Mutating a helical minibinder against janus-A

The target is sex-regulated protein janus-A: MALRTVGIVGIIKYLNRQLLRPDKFRSLSTMSQPLDAIADVDIDPNGVFKYILVQVHDDNNKQSKPIVRGYARCQWHADIYDEIGNELAKYRPGVDTECVGGGRINHNAEEKIIKVYGYSQGFGKADHEVSVRLLKKMYPDYDITCSDEGY

The starting binder has 92 residues: LLLRIYRFFLRLYIRFVEDFEIELRELREERERYAREAAEAREAGNEEEERAARQAAEDQQRAIERLIAFYQRVHRRFRRILRALAALLAAQ

Co-folded model of the target and the binder:
Amino acid sequence: MALRTVGIVGIIKYLNRQLLRPDKFRSLSTMSQPLDAIADVDIDPNGVFKYILVQVHDDNNKQSKPIVRGYARCQWHADIYDEIGNELAKYRPGVDTECVGGGRINHNAEEKIIKVYGYSQGFGKADHEVSVRLLKKMYPDYDITCSDEGY
Amino acid sequence: LLLRIYRFFLRLYIRFVEDFEIELRELREERERYAREAAEAREAGNEEEERAARQAAEDQQRAIERLIAFYQRVHRRFRRILRALAALLAAQ
């Protein structure tokens, strides 16, 4: 619901503002790098939970990056996507998202182990190697692996 | 001229999003119906009915996610087209 409404209304308003302000140079006053403000990784601190890999597009700057999100409170992969929609709402309409797959994370904080595996039947299987690379940056002292098995 | 092309694609995009919103709402309502059926079966102690209803809700959830995946692909294409047309109009 929230993702849908913000998506269409935000895009329409953004595009109409571009036409109503025929500035051949885009406004640079707020052309900060919103991708720098968006965390690469946010996952629950411990436990087994669903996760998704999302490509975040900054269309104004023609840049994008993957992010990892996963929460035990989310029963479904789409619930995580809804929460990302809420998290990033303040950057719309310039920032847009694309879920590129899902899976599960087992985060063992005591042993400093993270295992990434499985898939979303609806969104598909994430490229877990991308997820592992992002996780290693956030948890450099962890043993982080992935597997194509499970769900 | 160019503005007419822009308005044409914008109208298509709005219709596409409206159709998506209707279908998504219908799928979510169906999922919630099955979730209620599962809860009722659980309260009645009917494990087979509860399991079947939970599976139906899960099937609807998978359909919801596939619909969202389809939407984001088409939405990205519309967004790219509309941004390009807007840039051309601003250059006039």

The binder's second helix runs from the target's Trp76 and Ser120–Phe123 loop, past Tyr81, to the acidic Asp96 and Asp59. Its first helix lies against a hydrophobic target helix bearing Ile8, Ile12 and Leu15. All structures and outcomes here are computed, and none has been checked by experiment. Each step is compared with the reference, the best design so far, and mutations always refer to the binder.

The first step, Q61I with A69W, leaves the score about level, so the reference stays. Ile61 rests on the target's Trp76 as the glutamine did, and Trp69 reaches target Phe123, which the alanine only grazed. The pose shifts, and the added packing brings no net benefit.

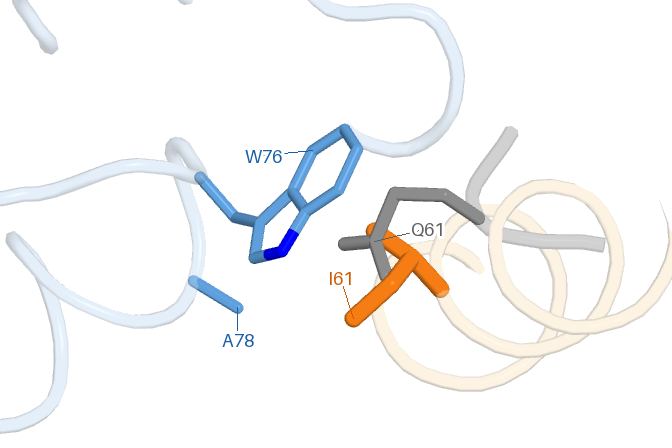
Q61I beside target Trp76 and Ala78, with the old side chain gray, the new one orange and target residues blue. Only one of the repeated predictions is pictured each time, with dashes for its possible hydrogen bonds; a bond that most other predictions lack is treated as absent in the text.

With L10I and R66N, the modelled interface deteriorates sharply. No reliable pose emerges. In the reference, Leu10 brushes target Ile12 and Asn16, while Arg66 lies against target Gly122, contacts too modest to explain so large a loss.

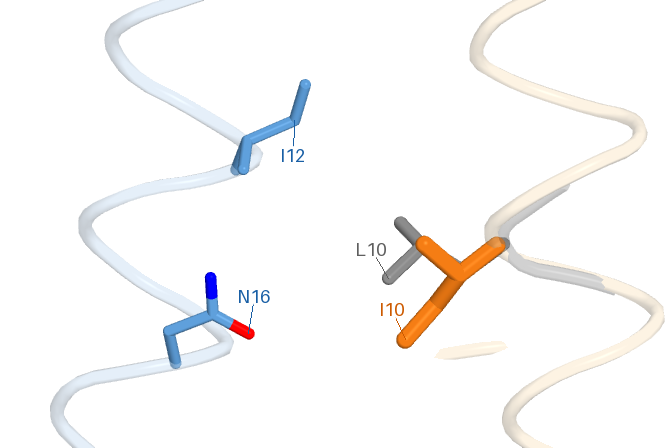
L10I overlaid on the earlier pose, with target Ile12 and Asn16.

F20M, R28L, E58D and R76A together are far inferior by the score, and the binder cannot be placed with confidence. Arg76 had bridged the target's Asp59 and Asp96, which alanine cannot do. That is a plausible cause, though shortening Glu58, which lay on target Trp76, may also matter.

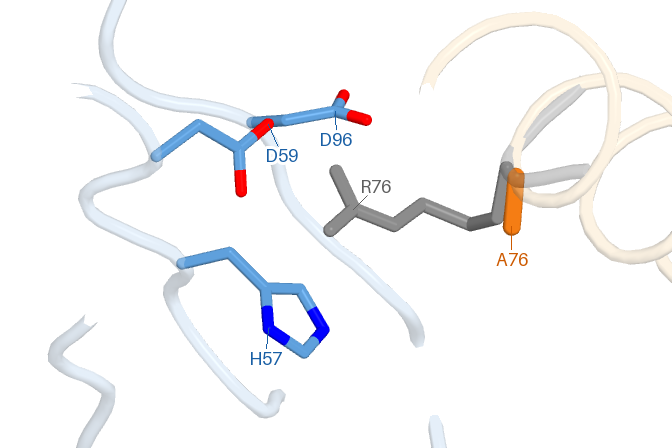
R76A overlaid on the earlier pose, with target His57, Asp59 and Asp96.

Next come R7L, R28K and R62Y, and the modelled interface improves, making this the reference. Lys28 forms a salt bridge with target Asp82, which the arginine scarcely reached. Tyr62 gives up a hydrogen bond to target Gln121 but lays its ring against Gln121 and Gly122. Leu7 makes no lasting contact. The binder's Arg31 also engages target Trp76 and Asp79, so better charge pairing may contribute.

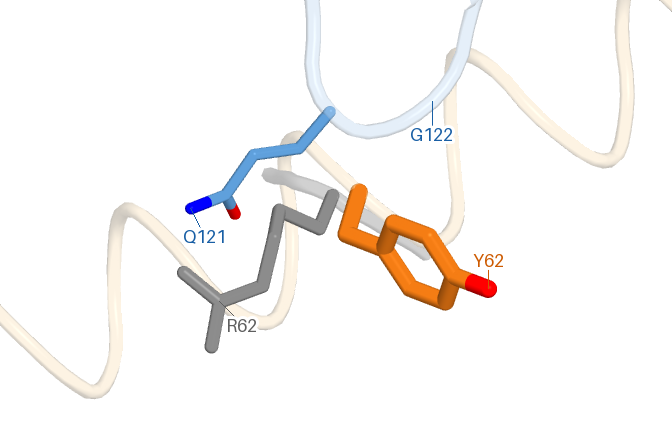
R62Y with target Gln121 and Gly122.

The combination of I64L, R79W and R83K is inferior by the score. Trp79 packs against the target's Tyr14, Leu15 and Pro93 and hydrogen-bonds to Asp59, but the arginine's salt bridge to Asp59 is gone. Positions 64 and 83 keep their contacts, suggesting that charge serves position 79 better than bulk.

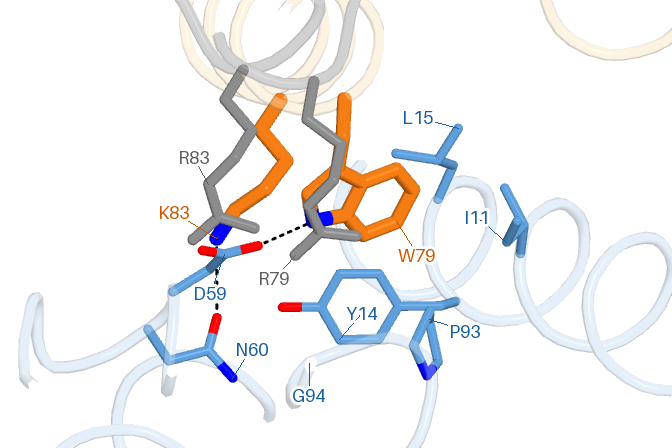
R79W and R83K with nearby target residues, including Tyr14, Leu15, Asp59, Asn60 and Pro93.

The modelled interface deteriorates under Y13S, I14N, R79K and R83S. Lys79 pairs with both target Asp59 and Asp96, and Asn14 meets target Leu15 and Asn16. However, Ser83 loses the hydrogen bond to target Asn60, and the pose shifts, taking binder Glu58 off target Trp76. Neither Tyr13 nor Ser13 holds a steady contact.

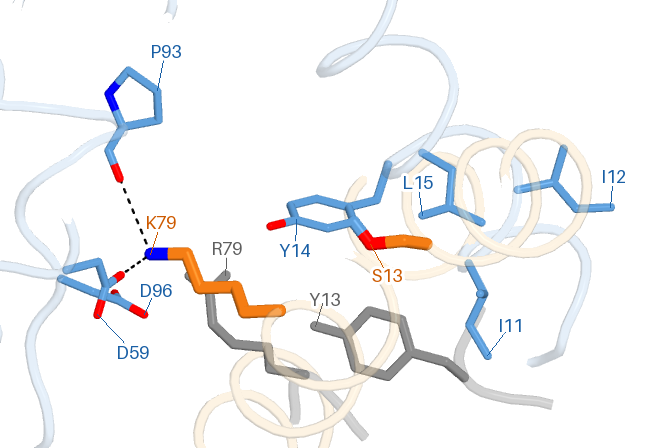
R79K and Y13S with nearby target residues, including Ile11, Leu15, Asp59, Pro93 and Asp96.

E21K with R31W also scores as inferior. Trp31 still packs on target Trp76 but cannot replace the salt bridge to Asp79, and the pose moves. Position 21 stays out of contact, so the lost charge pair is the likelier cause.

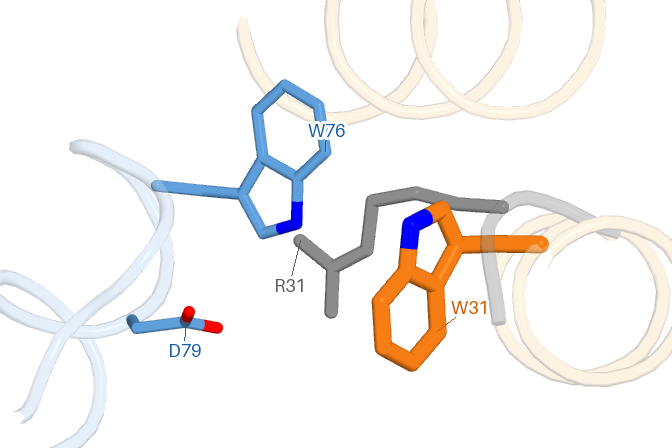
R31W with target Trp76 and Asp79.

After E18R, E58K and H75G, the modelled interface deteriorates markedly. Lys58 still lies on target Trp76, and Arg18 only skims target Ile8. Gly75 forfeits the hydrogen bond to target Asp96, and binder Arg79 loses its hold on target Asp59 and Pro93. Glycine may also loosen the helix carrying these contacts.

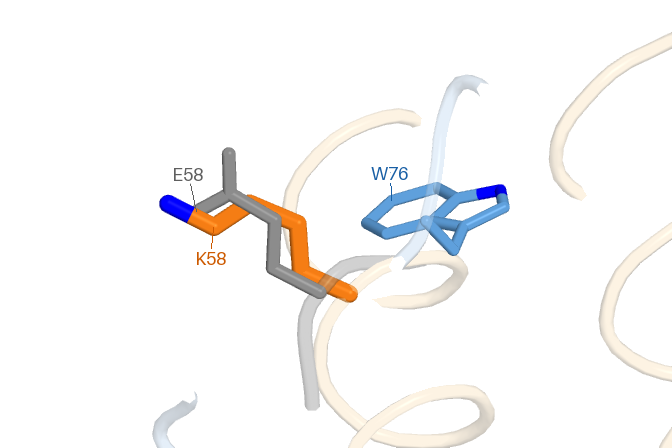
E58K with target Trp76.

Pairing I14N with Q60T gives a design inferior by the score. Asn14 gains a contact with target Ile11, while position 60 remains clear of the target, so the contacts offer little explanation. Asparagine's poor helix propensity could play a part.

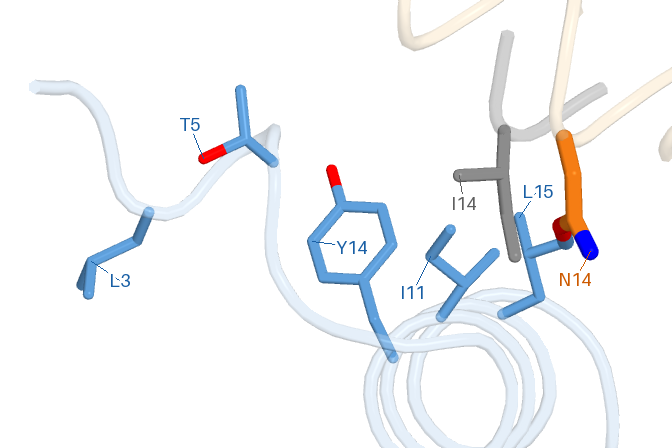
I14N with nearby target residues, including Ile11, Tyr14 and Leu15.

R15Q with Q61E is superior by the score and becomes the reference. Glu61 keeps the packing on target Trp76 and adds hydrogen bonds to the backbone of His77 and Ala78. A carboxylate suits the exposed amide groups near the start of a helix. This probably explains the gain, although R15Q, which makes no steady contact, is not tested separately.

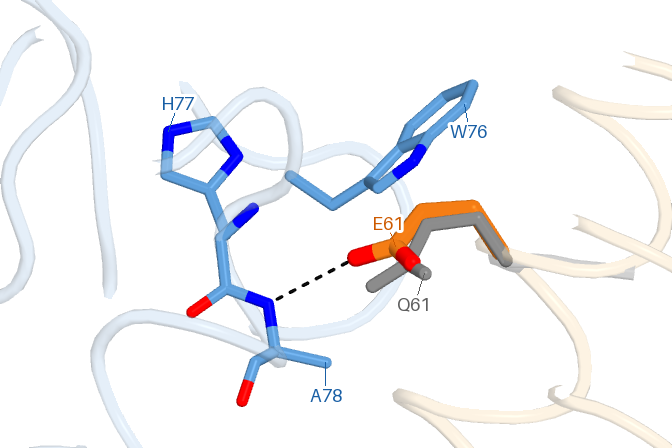
Q61E with target Trp76, His77 and Ala78.

Introducing Y13Q, D19W, R66H and I68K makes little difference to the score, and the reference stands. Lys68 trades packing on target Tyr81 for Ala78 and a salt bridge to Asp82, while still touching Phe123. Trp19 reaches target Met1. Against that, His66 loses the backbone hydrogen bond to target Gly122, and binder His75 releases target Asp96. Gains and losses seem to cancel.

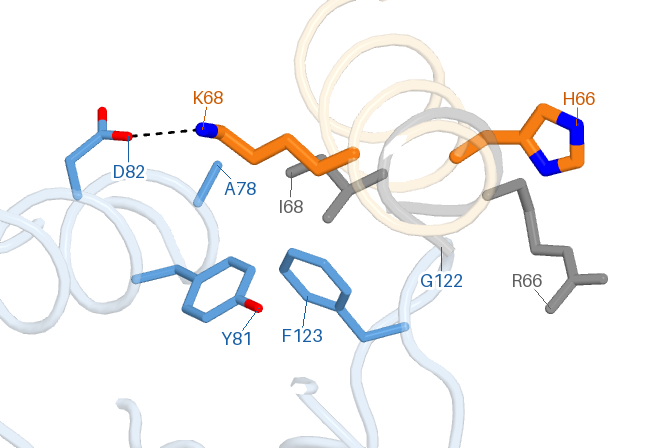
I68K and R66H with target Ala78, Tyr81, Asp82, Gly122 and Phe123.

With R4G, A69L and R79K, the design is far inferior by the score and has no dependable pose. Of the replaced residues, only Arg79 held the target steadily, through Asp59 and Pro93. Lysine has already made those contacts in another variant, so they do not readily explain the result. Gly4 might destabilize the first helix.

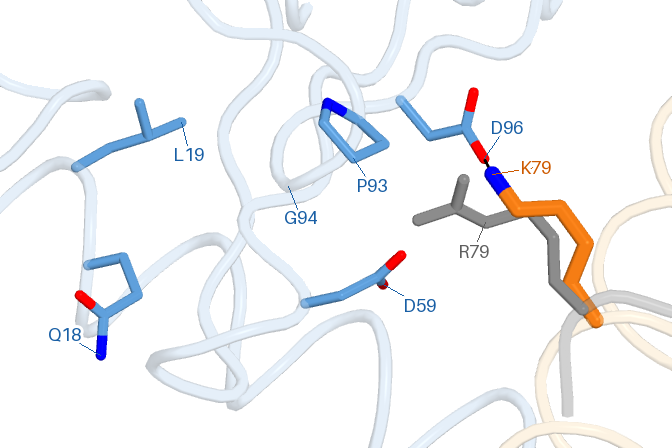
R79K with nearby target residues, including Asp59, Pro93 and Asp96.

K28I, R31E and E61L make the modelled interface deteriorate severely, again leaving the pose uncertain. These mutations remove the side chains that bridged target Asp82 and Asp79 and bonded to the His77–Ala78 backbone. Glu31 would also bring a negative charge toward Asp79. Any of these could contribute.

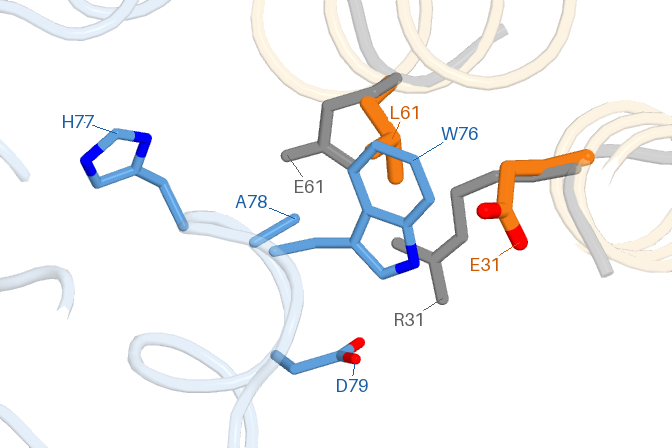
E61L and R31E overlaid on the earlier pose, with target Trp76, His77, Ala78 and Asp79.

The score is essentially unchanged by E32H and A87E, which are not retained. Glu32 only grazed target Trp76, and neither new residue makes a lasting contact, as fits positions outside the main interface.

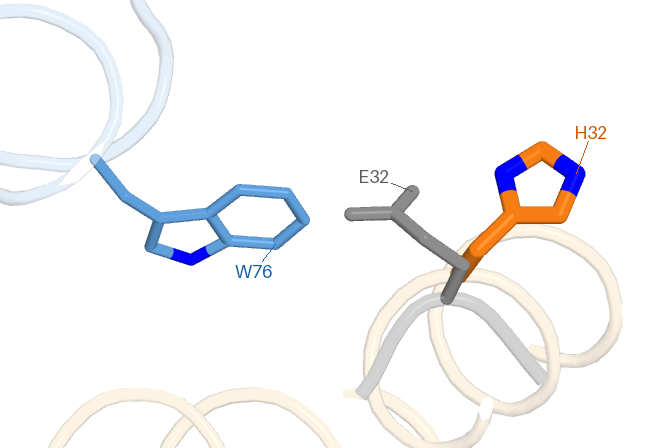
E32H with target Trp76.

L24K, R66Q, A69L and R79K improve the modelled interface, and all pass into the reference. Lys24 adds a salt bridge to target Asp82, and binder Lys28 now reaches Asp79 as well. Gln66 preserves the backbone bond to target Gly122, Leu69 packs on Phe123, and Lys79 bridges both Asp59 and Asp96. A69L and R79K fared badly alongside R4G, so either the glycine was responsible there or they need their present partners.

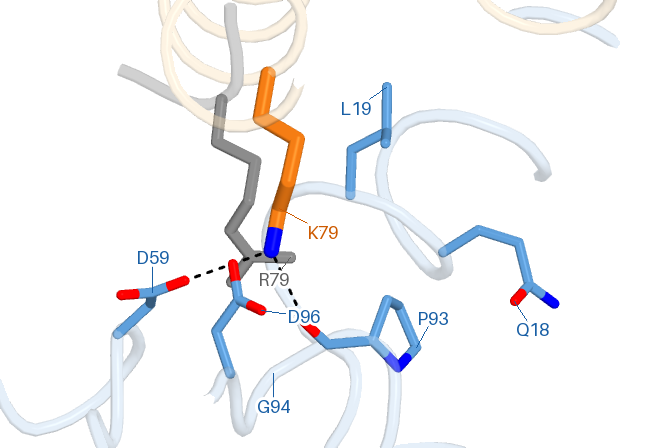
R79K with surrounding target residues, including Asp59, Pro93 and Asp96.

The set L10V, K28R, R31H and I68V is much inferior by the score. Val10 still touches target Leu15, and Arg28 keeps both salt bridges. But His31 loses target Trp76 and Asp79, the smaller Val68 loses Ala78, and the pose shifts, breaking binder Glu61's bond to the Ala78 backbone. Weaker anchoring around this target helix is a reasonable inference.

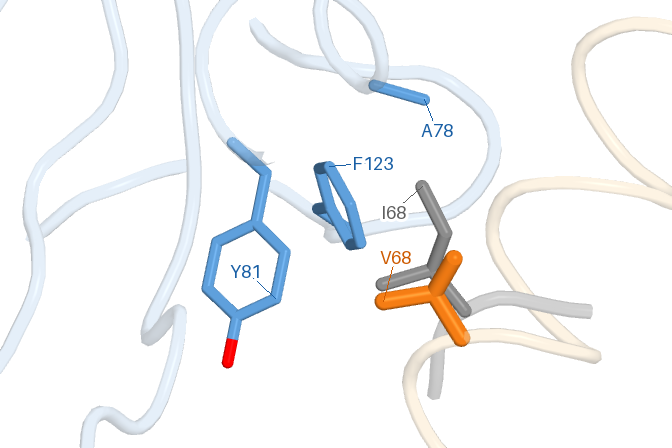
I68V with target Ala78, Tyr81 and Phe123.

On introducing L10Q, E61K and L69Y, the modelled interface deteriorates greatly. Gln10 leaves target Leu15, and Tyr69 hardly reaches Phe123 in the shifted pose. Lys61 stays on target Trp76 but, unable to accept hydrogen bonds, loses those to the His77–Ala78 backbone. The damage cannot be assigned to one mutation.

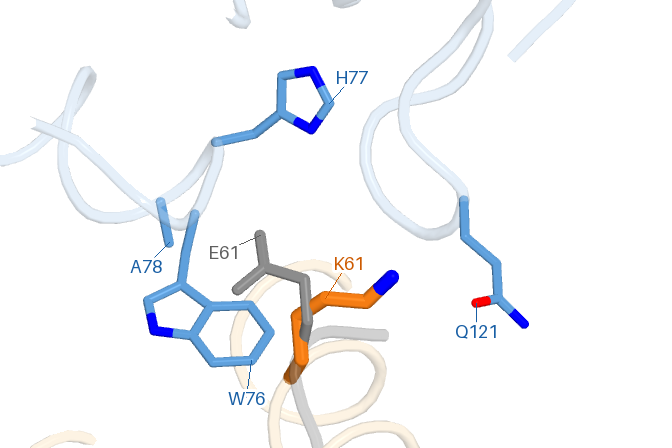
E61K with target Trp76, His77, Ala78 and Gln121.

The best design carries R7L, R15Q, L24K, R28K, Q61E, R62Y, R66Q, A69L and R79K. It is far superior to the start by the score, and its interface is predicted with confidence. Its sequence is: LLLRIYLFFLRLYIQFVEDFEIEKRELKEERERYAREAAEAREAGNEEEERAARQAAEDQEYAIEQLILFYQRVHRRFKRILRALAALLAAQ

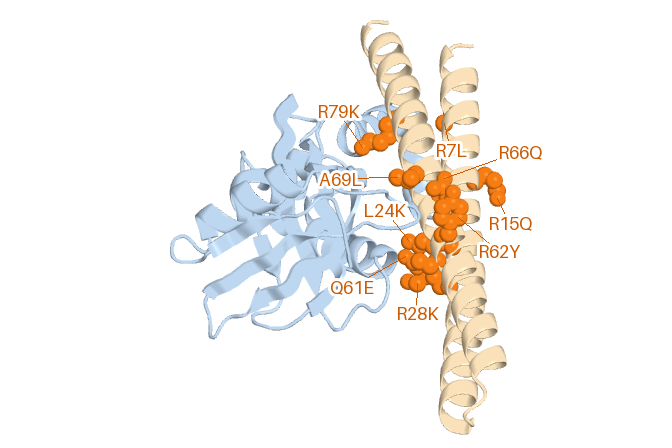
The final complex, with the target pale blue, the binder pale orange and side chains that differ from the start as orange spheres.

For this target, the predictions favor positive side chains facing two acidic patches. Binder Lys24, Lys28 and Arg31 serve the target's Asp79 and Asp82, while Arg76, Lys79 and Arg83 serve Asp59 and Asp96, helped by His75. They also favor hydrogen bonds to exposed target backbone: Glu61 to His77 and Ala78, Glu65 and Gln66 to the loop around Gly122, and Gln72 to Cys99. Packing comes from binder Tyr62 on target Gln121 and Gly122, Ile68 and Leu69 on Phe123, Leu10 on Leu15, and Arg31, Glu58 and Glu61 on Trp76.

The predictions disfavor losing the positive charge at binder positions 31, 76 or 79, placing lysine at 61, and putting glycine in the helices. Every variant replacing Leu10 or Glu58 also scores poorly. Since mutations always come in groups, these preferences are inferences, but added aromatic bulk appears a poor exchange for a well-placed salt bridge.